# Nanobody substitutions against a mycobacterial PE domain-containing protein

The target is a PE domain-containing protein from Mycobacterium: MSAGPIVIANGISLTPAPGWTLTNRGPNWVTLYNADSTARIQVEVKPAGGADILAELQADINRLTSTPTTGLTNVTNLTGPSVKARHGANFQQQASIDYTADISTQQGTIPVLGVFDELLNTSTLLSAFIDYREDGEASTHSADSGGMMINSML

The starting nanobody, numbered sequentially along its chain: QVQLQESGGGSVQPGGSLTLSCAASGYTFDDYGSGWFRQAPGKENEGVAAIDNLGLYVTYADSVKGRFTISRDNAKDTVYLRMNSLKPEDTAIYYCASWEEGFDYNEDDFYWGQGTQVTVSS

Predicted structure:
Amino acid sequence: MSAGPIVIANGISLTPAPGWTLTNRGPNWVTLYNADSTARIQVEVKPAGGADILAELQADINRLTSTPTTGLTNVTNLTGPSVKARHGANFQQQASIDYTADISTQQGTIPVLGVFDELLNTSTLLSAFIDYREDGEASTHSADSGGMMINSML
Amino acid sequence: QVQLQESGGGSVQPGGSLTLSCAASGYTFDDYGSGWFRQAPGKENEGVAAIDNLGLYVTYADSVKGRFTISRDNAKDTVYLRMNSLKPEDTAIYYCASWEEGFDYNEDDFYWGQGTQVTVSS
């Protein structure tokens, strides 16, 4: 059963991919997991500090990874950032960086594969920061789910 | 009224074990991350262990990995710290803490317990 759009903040909503559910939220952020909790998306909507989407993405990554309670360690292998134009009503630029990391679970440490994304409204400087990640054993996880949910925010 | 109440502290010989409990009330515990911090005399407060709101992800300080286990029971609104192979260096006041799992991490915004003493001495 798919859920309808989830309003995050500032008129921005996200439509869950099939099988994904909202598991936590705050005033300007949401967290969703896929059905077996092997993949997660977390999204924050906020004003950007400026018009440079790469600077914004890096600041948000630094803020996230400096919080040890997120469970991420050894965040490495960030590719060079990619920036692309988007033709959405809400956001007109997207910056992305692929990463690998380790996550500690109650059953032990496992590798994760993830993508950090920044979306930017180039007129208002509203931004969205997205952390999408999958357990490293999840070769059957679909990057399509992350893409679908990001596209629904545009 | 938010309350975090620690229990289970005490004195133990090196190599011994203790389990700390922290009972939460006054908020929706299942929406919050929880964890344990400790402060030894003359030292800064340090994070010991953390667990996310769903109990899926845990984090440990390097000094306690393999010896300490954090867990939570959302039906009882309680977070636990099982401490094995205790060393004199583990002597400290242990504080339970709880926080919203957003993107901003600021210990001044956490809910905090009053602390429980753990003493490891030969």
């Amino acid at each position: 059963m798919s859920a309808g759009p989830i309003v995050i903040a500032n008129g921005i909503s996200l439509t869950p991919a099939p099988g994904w559910t909202l598991t936590n939220r705050g005033p300007n952020w949401v967290t969703l997991y896929n059905a077996d909790s092997t993949a997660r998306i977390q999204v924050e909507v906020k004003p950007a500090g400026g018009a440079d989407i790469l600077a914004e993405l890096q600041a948000d990554i630094n803020r996230l990874t400096s919080t040890p309670t997120t469970g991420l360690t050894n965040v490495t292998n960030l590719t060079g950032p990619s920036v692309k134009a988007r033709h959405g009503a809400n956001f007109q630029q997207q910056a992305s960086i692929d990463y690998t990391a380790d996550i500690s679970t109650q059953q032990g440490t496992i590798p994760v594969l993830g993508v950090f994304d920044e979306l930017l409204n180039t007129s208002t400087l509203l931004s969205a920061f997205i952390d999408y990640r999958e357990d490293g054993e999840a070769s059957t996880h679909s990057a399509d789910s992350g893409g679908m949910m990001i596209n629904s925010m545009l | 009224q938010v309350q975090l109440q620690e229990s289970g502290g005490g004195s133990v010989q090196p190599g011994g074990s203790l389990t700390l409990s922290c009972a939460a009330s006054g908020y929706t515990f299942d929406d919050y991350g929880s964890g344990w911090f400790r402060q030894a005399p003359g030292k800064e407060n340090e994070g010991v262990a953390a667990i996310d709101n769903l109990g899926l992800y845990v984090t440990y300080a390097d000094s306690v990995k393999g010896r300490f286990t954090i867990s939570r029971d959302n039906a009882k609104d309680t977070v636990y710290l099982r401490m094995n192979s205790l060393k004199p260096e583990d002597t400290a006041i242990y504080y339970c803490a709880s926080w919203e799992e957003g993107f901003d991490y600021n210990e001044d915004d956490f809910y905090w317990g009053q602390g429980t003493q753990v003493t490891v001495s030969s």

Every structure and binding effect described here is computed, and none is measured.

1. What do p.Asp31Val and p.Gly102Glu do together? The binder's Asp31, in CDR1, makes a backbone hydrogen bond to target Asn24, and its Gly102, in CDR3, grazes target Trp29. The variant is predicted to bind far worse and has no reliable pose. Glutamate may crowd a spot suited to glycine, but either substitution could be responsible.

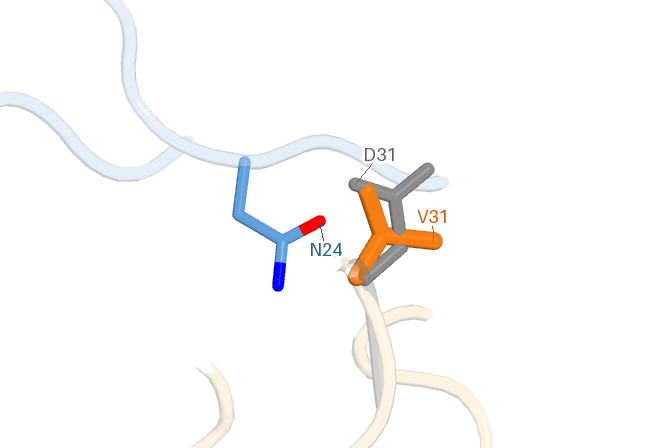
p.Asp31Val, laid onto the parent's pose near target Asn24, with the old side chain gray, the new one orange and target residues blue. The close-ups each come from a single predicted structure, whose polar contacts are dashed; the discussion ignores those that don't recur across predictions.

2. How do p.Asp52Glu and p.Glu100Asp fare? In the binder's CDR2, Asp52 brushes target Tyr33, while its Glu100 makes no lasting contact. The pair is predicted to bind better and becomes the parent sequence. Glu52 still only brushes Tyr33, but Asp100 rests against target Trp29. Binder Glu101 gains a hydrogen bond to target Asn24, while binder Val58 loses target Gln106. The shorter acid may seat CDR3 better, though neither substitution is tested alone.

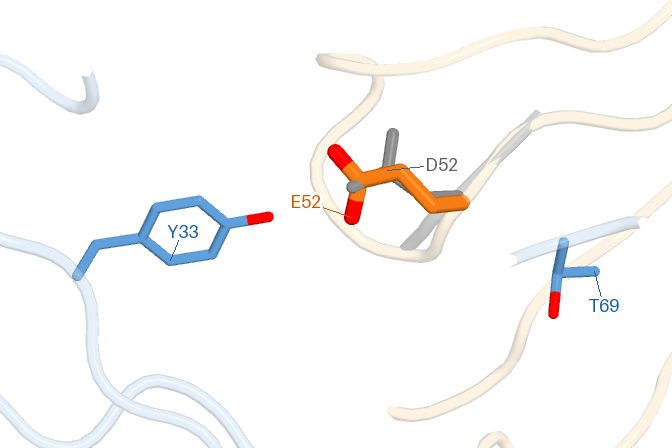
p.Asp52Glu with target Tyr33 and Thr69.

3. What happens with p.Tyr105Met? The binder's Tyr105 lies against Thr67 and Pro68 in a target loop. Methionine is predicted to bind more weakly, so tyrosine stays. Only the Thr67 contact survives, probably because a flexible chain covers proline less well than a flat ring does.

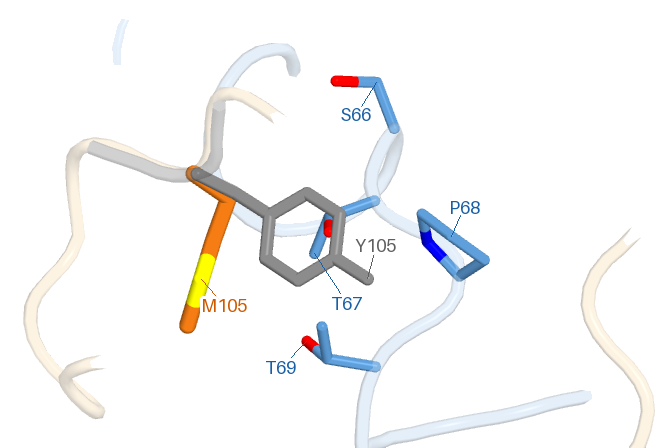
p.Tyr105Met beside target residues Ser66 to Thr69.

4. What about p.Tyr57Thr in CDR2? This binder tyrosine touches the target's Tyr33, Ile103 and Thr105. The variant is predicted to bind more tightly and is carried forward. Threonine keeps only Ile103, but binder Glu52 now hydrogen-bonds to Tyr33 and binder Leu56 meets target Ser37. Removing the bulky ring seems to let its neighbors settle against the target.

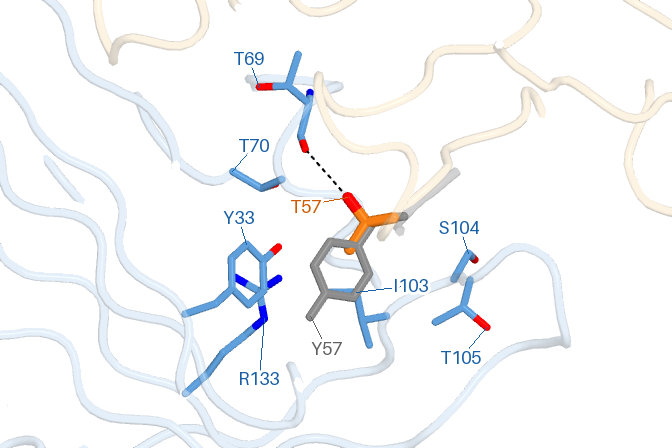
p.Tyr57Thr with target residues including Tyr33, Ile103 and Thr105.

5. Does p.Trp99Thr change the picture? The binder's Trp99 leans on target Thr69. With threonine, the nanobody is predicted to bind much more weakly, and no convincing pose emerges. The large ring may both cover Thr69 and brace CDR3, which a small side chain would struggle to do.

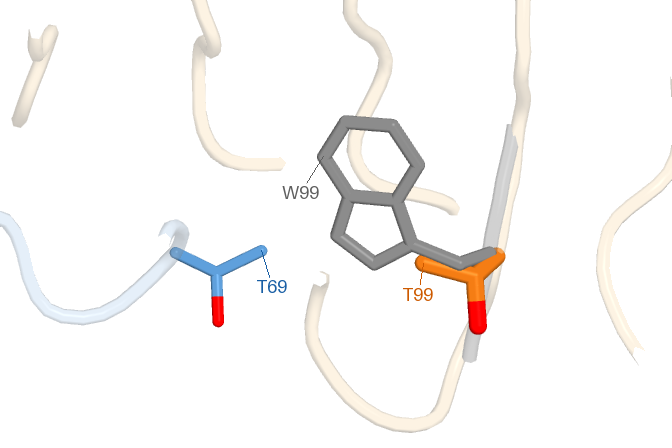
p.Trp99Thr, laid onto the parent's pose by target Thr69.

6. What comes of combining p.Leu54His and p.Phe103Trp? Binder Leu54 touches target Thr23. Binder Phe103 nestles among the target's Trp29, Gln42, Glu44, Leu64 and Phe129, and its backbone hydrogen-bonds to target Arg63. This variant is predicted to bind far worse. His54 adds a hydrogen bond to Thr23's backbone, Trp103 trades Trp29 for target Asp131, and binder Val58 regains target Gln106. These contacts do not explain the drop, although tryptophan could be too large for the site.

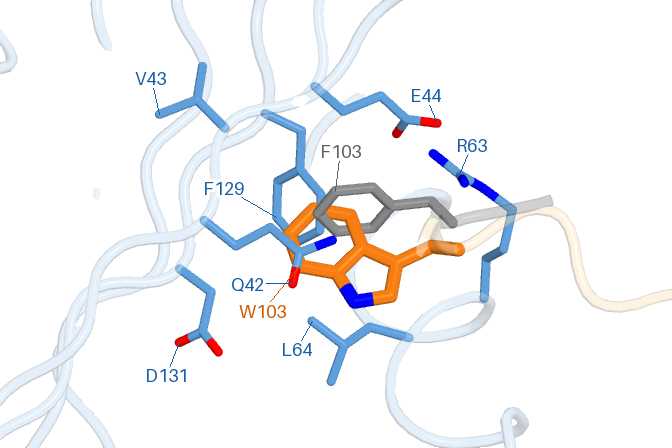
p.Phe103Trp amid target residues including Gln42, Glu44, Leu64 and Phe129.

7. How does p.Tyr105Asp compare with the parent sequence? It replaces the binder ring that covers target Thr67 and Pro68. The variant is predicted to bind far more weakly, with no trustworthy pose. Aspartate is short and charged, so it plausibly loses even the partial packing that methionine offers.

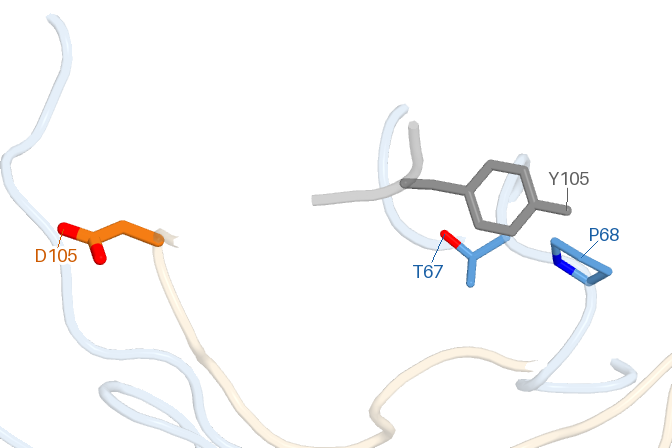
p.Tyr105Asp, laid onto the parent's pose at target Thr67 and Pro68.

8. What is the effect of p.Glu101Tyr? The binder's Glu101 hydrogen-bonds to target Asn24 and, through its backbone, to target Gln42. Tyrosine is predicted to bind much worse, and the model cannot place the nanobody with confidence. A rigid ring probably cannot reproduce the carboxylate's bond to Asn24.

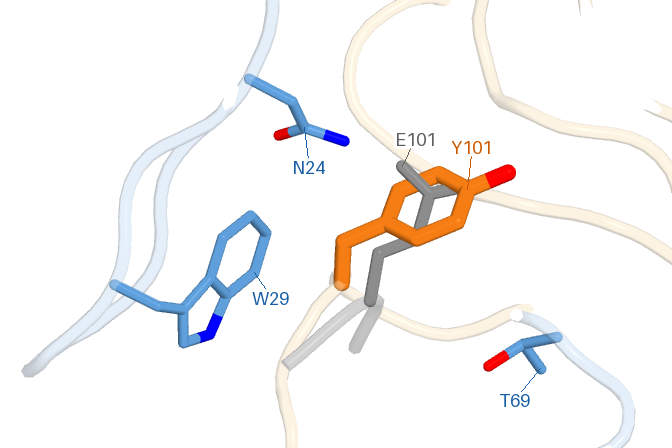
p.Glu101Tyr with target Asn24, Trp29 and Thr69.

9. Where do p.Asp31Trp and p.Thr59Pro lead? Binder Asp31 has its backbone bond to target Asn24, and binder Thr59 skims target Pro68 and Gly71. Together they are predicted to bind far worse, leaving the pose uncertain. Tryptophan adds bulk, and proline removes a backbone hydrogen-bond donor, so either could disturb the fit.

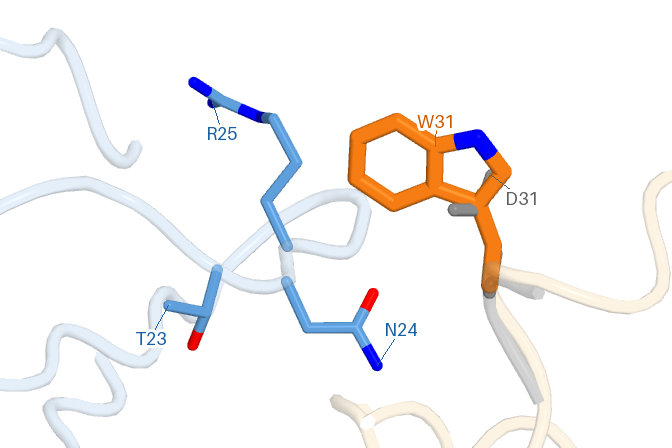
p.Asp31Trp, laid onto the parent's pose near target Thr23, Asn24 and Arg25.

10. What does p.Phe103Lys do? The binder's phenylalanine sits in the site that includes target Leu64, Phe129 and Glu44. The lysine variant is predicted to bind much more weakly and finds no dependable pose. Although lysine could pair with Glu44, it would put a charge against hydrophobic side chains and near target Arg63, which likely costs more than it gains.

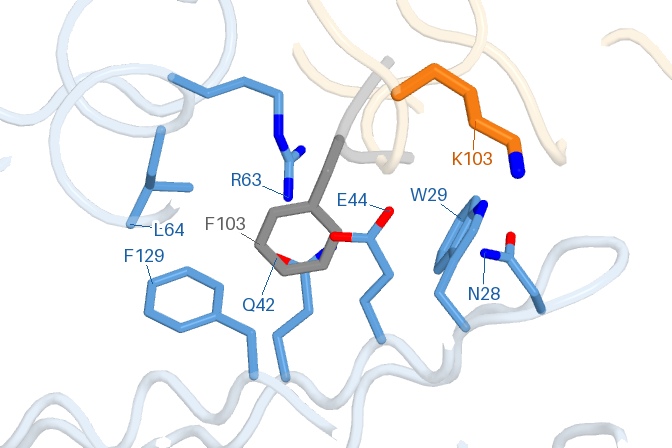
p.Phe103Lys with target residues including Glu44, Arg63, Leu64 and Phe129.

11. How do p.Ile51Leu and p.Gly55Arg affect binding? In the binder's CDR2, Ile51 lightly touches target Gln106, and Gly55's backbone hydrogen-bonds to it. The variant is predicted to bind far worse, without a credible pose. The loop may need glycine's backbone freedom, but the leucine cannot be ruled out as the cause.

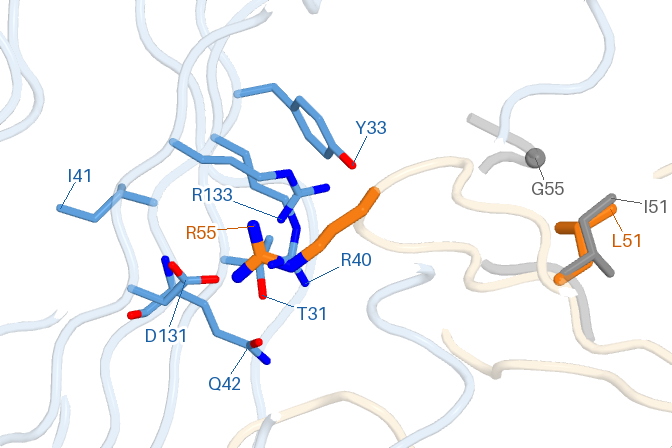
p.Gly55Arg and p.Ile51Leu, laid onto the parent's pose, with target residues including Tyr33, Arg40 and Arg133.

12. What follows from p.Leu54Phe with p.Val58Ile? Binder Leu54 contacts target Thr23, while binder Val58 pairs backbone to backbone with target Ser104 and rests on Ser104 and Thr105. The combination is predicted to bind worse and is dropped. Those contacts all persist, and Ile58 also reaches target Gln106. Binder Glu52 gains packing on target Tyr33 and a salt bridge to target Arg40, and binder Thr57 hydrogen-bonds to Tyr33. The contacts leave the decline unexplained.

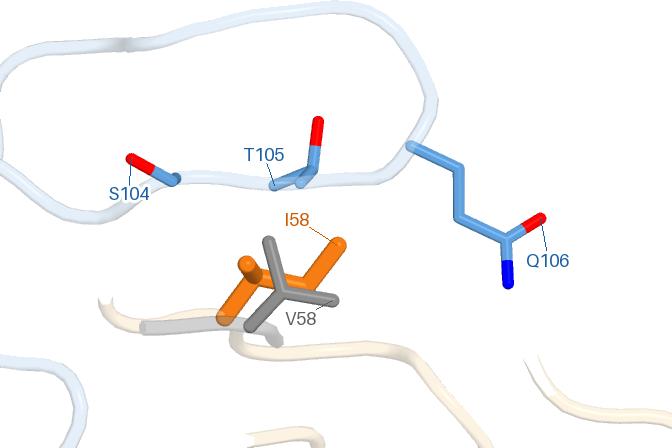
p.Val58Ile against target Ser104, Thr105 and Gln106.

13. What about p.Glu101Ser alongside p.Tyr105Phe? Binder Glu101 bonds to target Asn24 and Gln42, and binder Tyr105 covers target Thr67 and Pro68. The pair is predicted to bind far more weakly, and its placement is unresolved. Serine may be too short to reach Asn24, though the lost tyrosine hydroxyl could also matter.

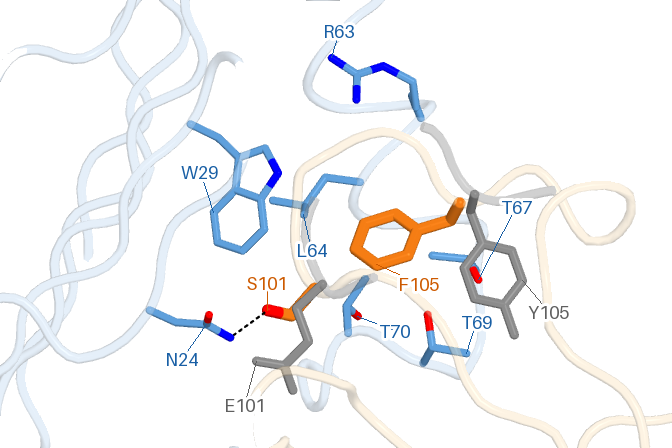
p.Tyr105Phe and p.Glu101Ser with target residues including Asn24, Trp29 and Thr67.

14. How does CDR3 respond to p.Trp99Val and p.Gly102Tyr? The binder's Trp99 contacts target Thr69, and its Gly102 just reaches target Trp29 and Gln42. This variant is predicted to bind much worse and yields no reliable pose. Shrinking position 99 may be enough, as it is with threonine, and a ring at 102 could add crowding.

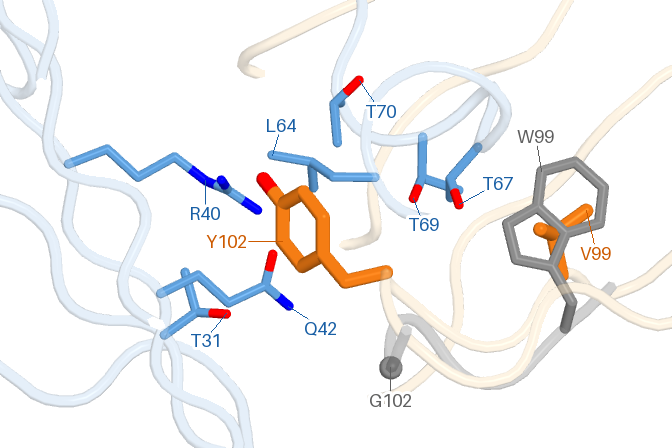
p.Gly102Tyr and p.Trp99Val, laid onto the parent's pose, with target residues including Gln42 and Thr69.

15. What does p.Asp100Leu bring? In the parent sequence, Asp100 both packs against target Trp29 and hydrogen-bonds to it. Leucine is predicted to bind more weakly, so aspartate remains. Leu100 only grazes target Arg25 and Trp29, which suggests that a short hydrogen-bond acceptor suits this tryptophan better than a hydrophobic partner does.

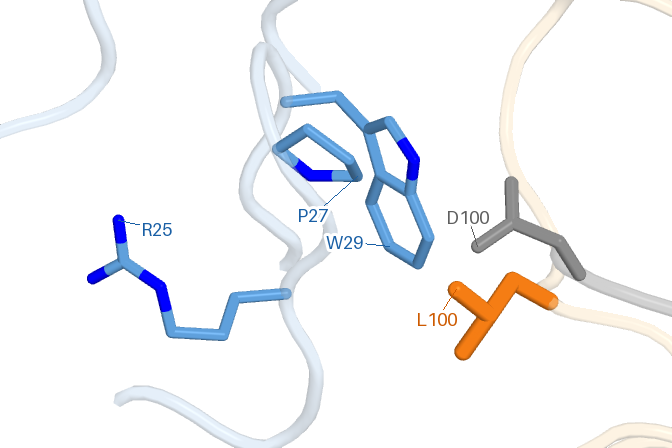
p.Asp100Leu near target Arg25, Pro27 and Trp29.

16. How do p.Phe103Lys and p.Tyr105Phe behave together? The original binder rings contact the target's Leu64 and Phe129 site and its Thr67 and Pro68 loop, respectively. The variant is predicted to bind far worse, with no settled pose. Lys103 does the same alone, so this says little about Phe105.

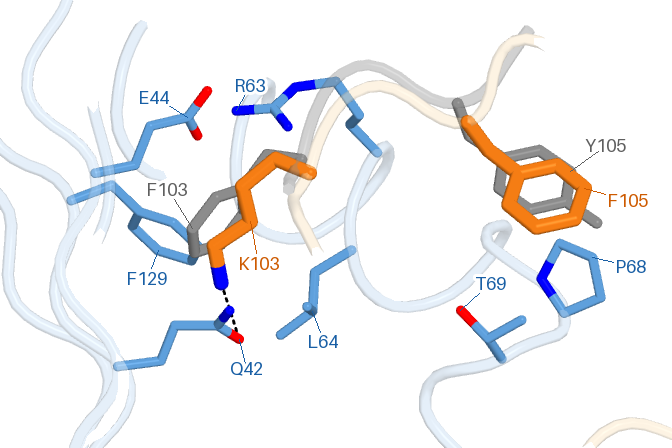
p.Phe103Lys and p.Tyr105Phe with target residues including Leu64, Pro68 and Phe129.

17. What happens with p.Asp31Gln? The binder's Asp31 meets target Asn24 through a backbone hydrogen bond. Glutamine is predicted to bind better, and this variant becomes the parent sequence. The bond persists, binder Val58 regains target Gln106, and binder Phe103 loses target Trp29. These shifts offer no clear explanation, though a neutral polar side chain may suit the spot.

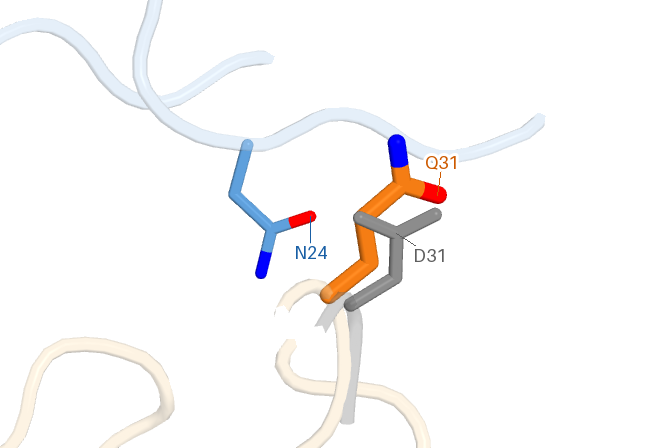
p.Asp31Gln beside target Asn24.

The best design carries p.Asp31Gln, p.Asp52Glu, p.Tyr57Thr and p.Glu100Asp. It has a confidently modelled interface and is predicted to bind far better than the starting nanobody.

Its sequence is: QVQLQESGGGSVQPGGSLTLSCAASGYTFDQYGSGWFRQAPGKENEGVAAIENLGLTVTYADSVKGRFTISRDNAKDTVYLRMNSLKPEDTAIYYCASWDEGFDYNEDDFYWGQGTQVTVSS

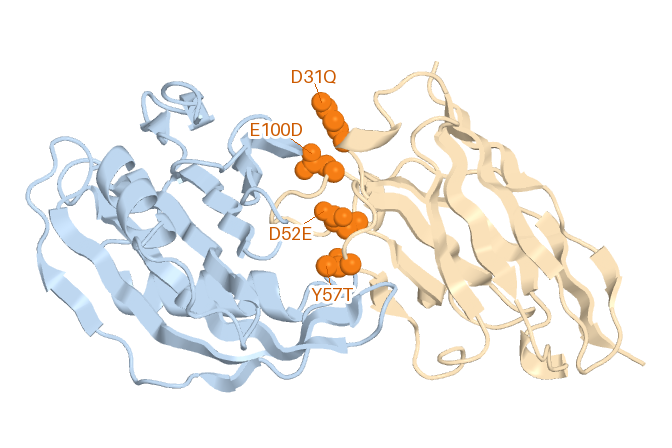
The final complex, with the target pale blue, the binder pale orange and side chains that differ from the start as orange spheres.

For this target, the predictions favor three aromatic residues in the binder's CDR3: Trp99 on target Thr69, Phe103 against target Leu64 and Phe129, and Tyr105 over target Thr67 and Pro68. They also favor acids in that loop, with Asp100 bonding to target Trp29 and Glu101 to target Asn24. Binder Asp104 forms a salt bridge to target Arg63, but is never varied.

In CDR2, the predictions favor a small threonine at 57 against target Ile103, with Glu52 bonding to target Tyr33 and Val58 pairing with the backbone of target Ser104. In CDR1, they prefer glutamine to aspartate at 31.

The modelled results argue against shrinking binder position 99, putting a charge at 103 or 105, or replacing the acids at 100 and 101 with hydrophobic or aromatic side chains. Keeping Leu54, Gly55 and Gly102 also looks prudent, although they change only alongside other substitutions. Extra contacts alone do not ensure tighter predicted binding.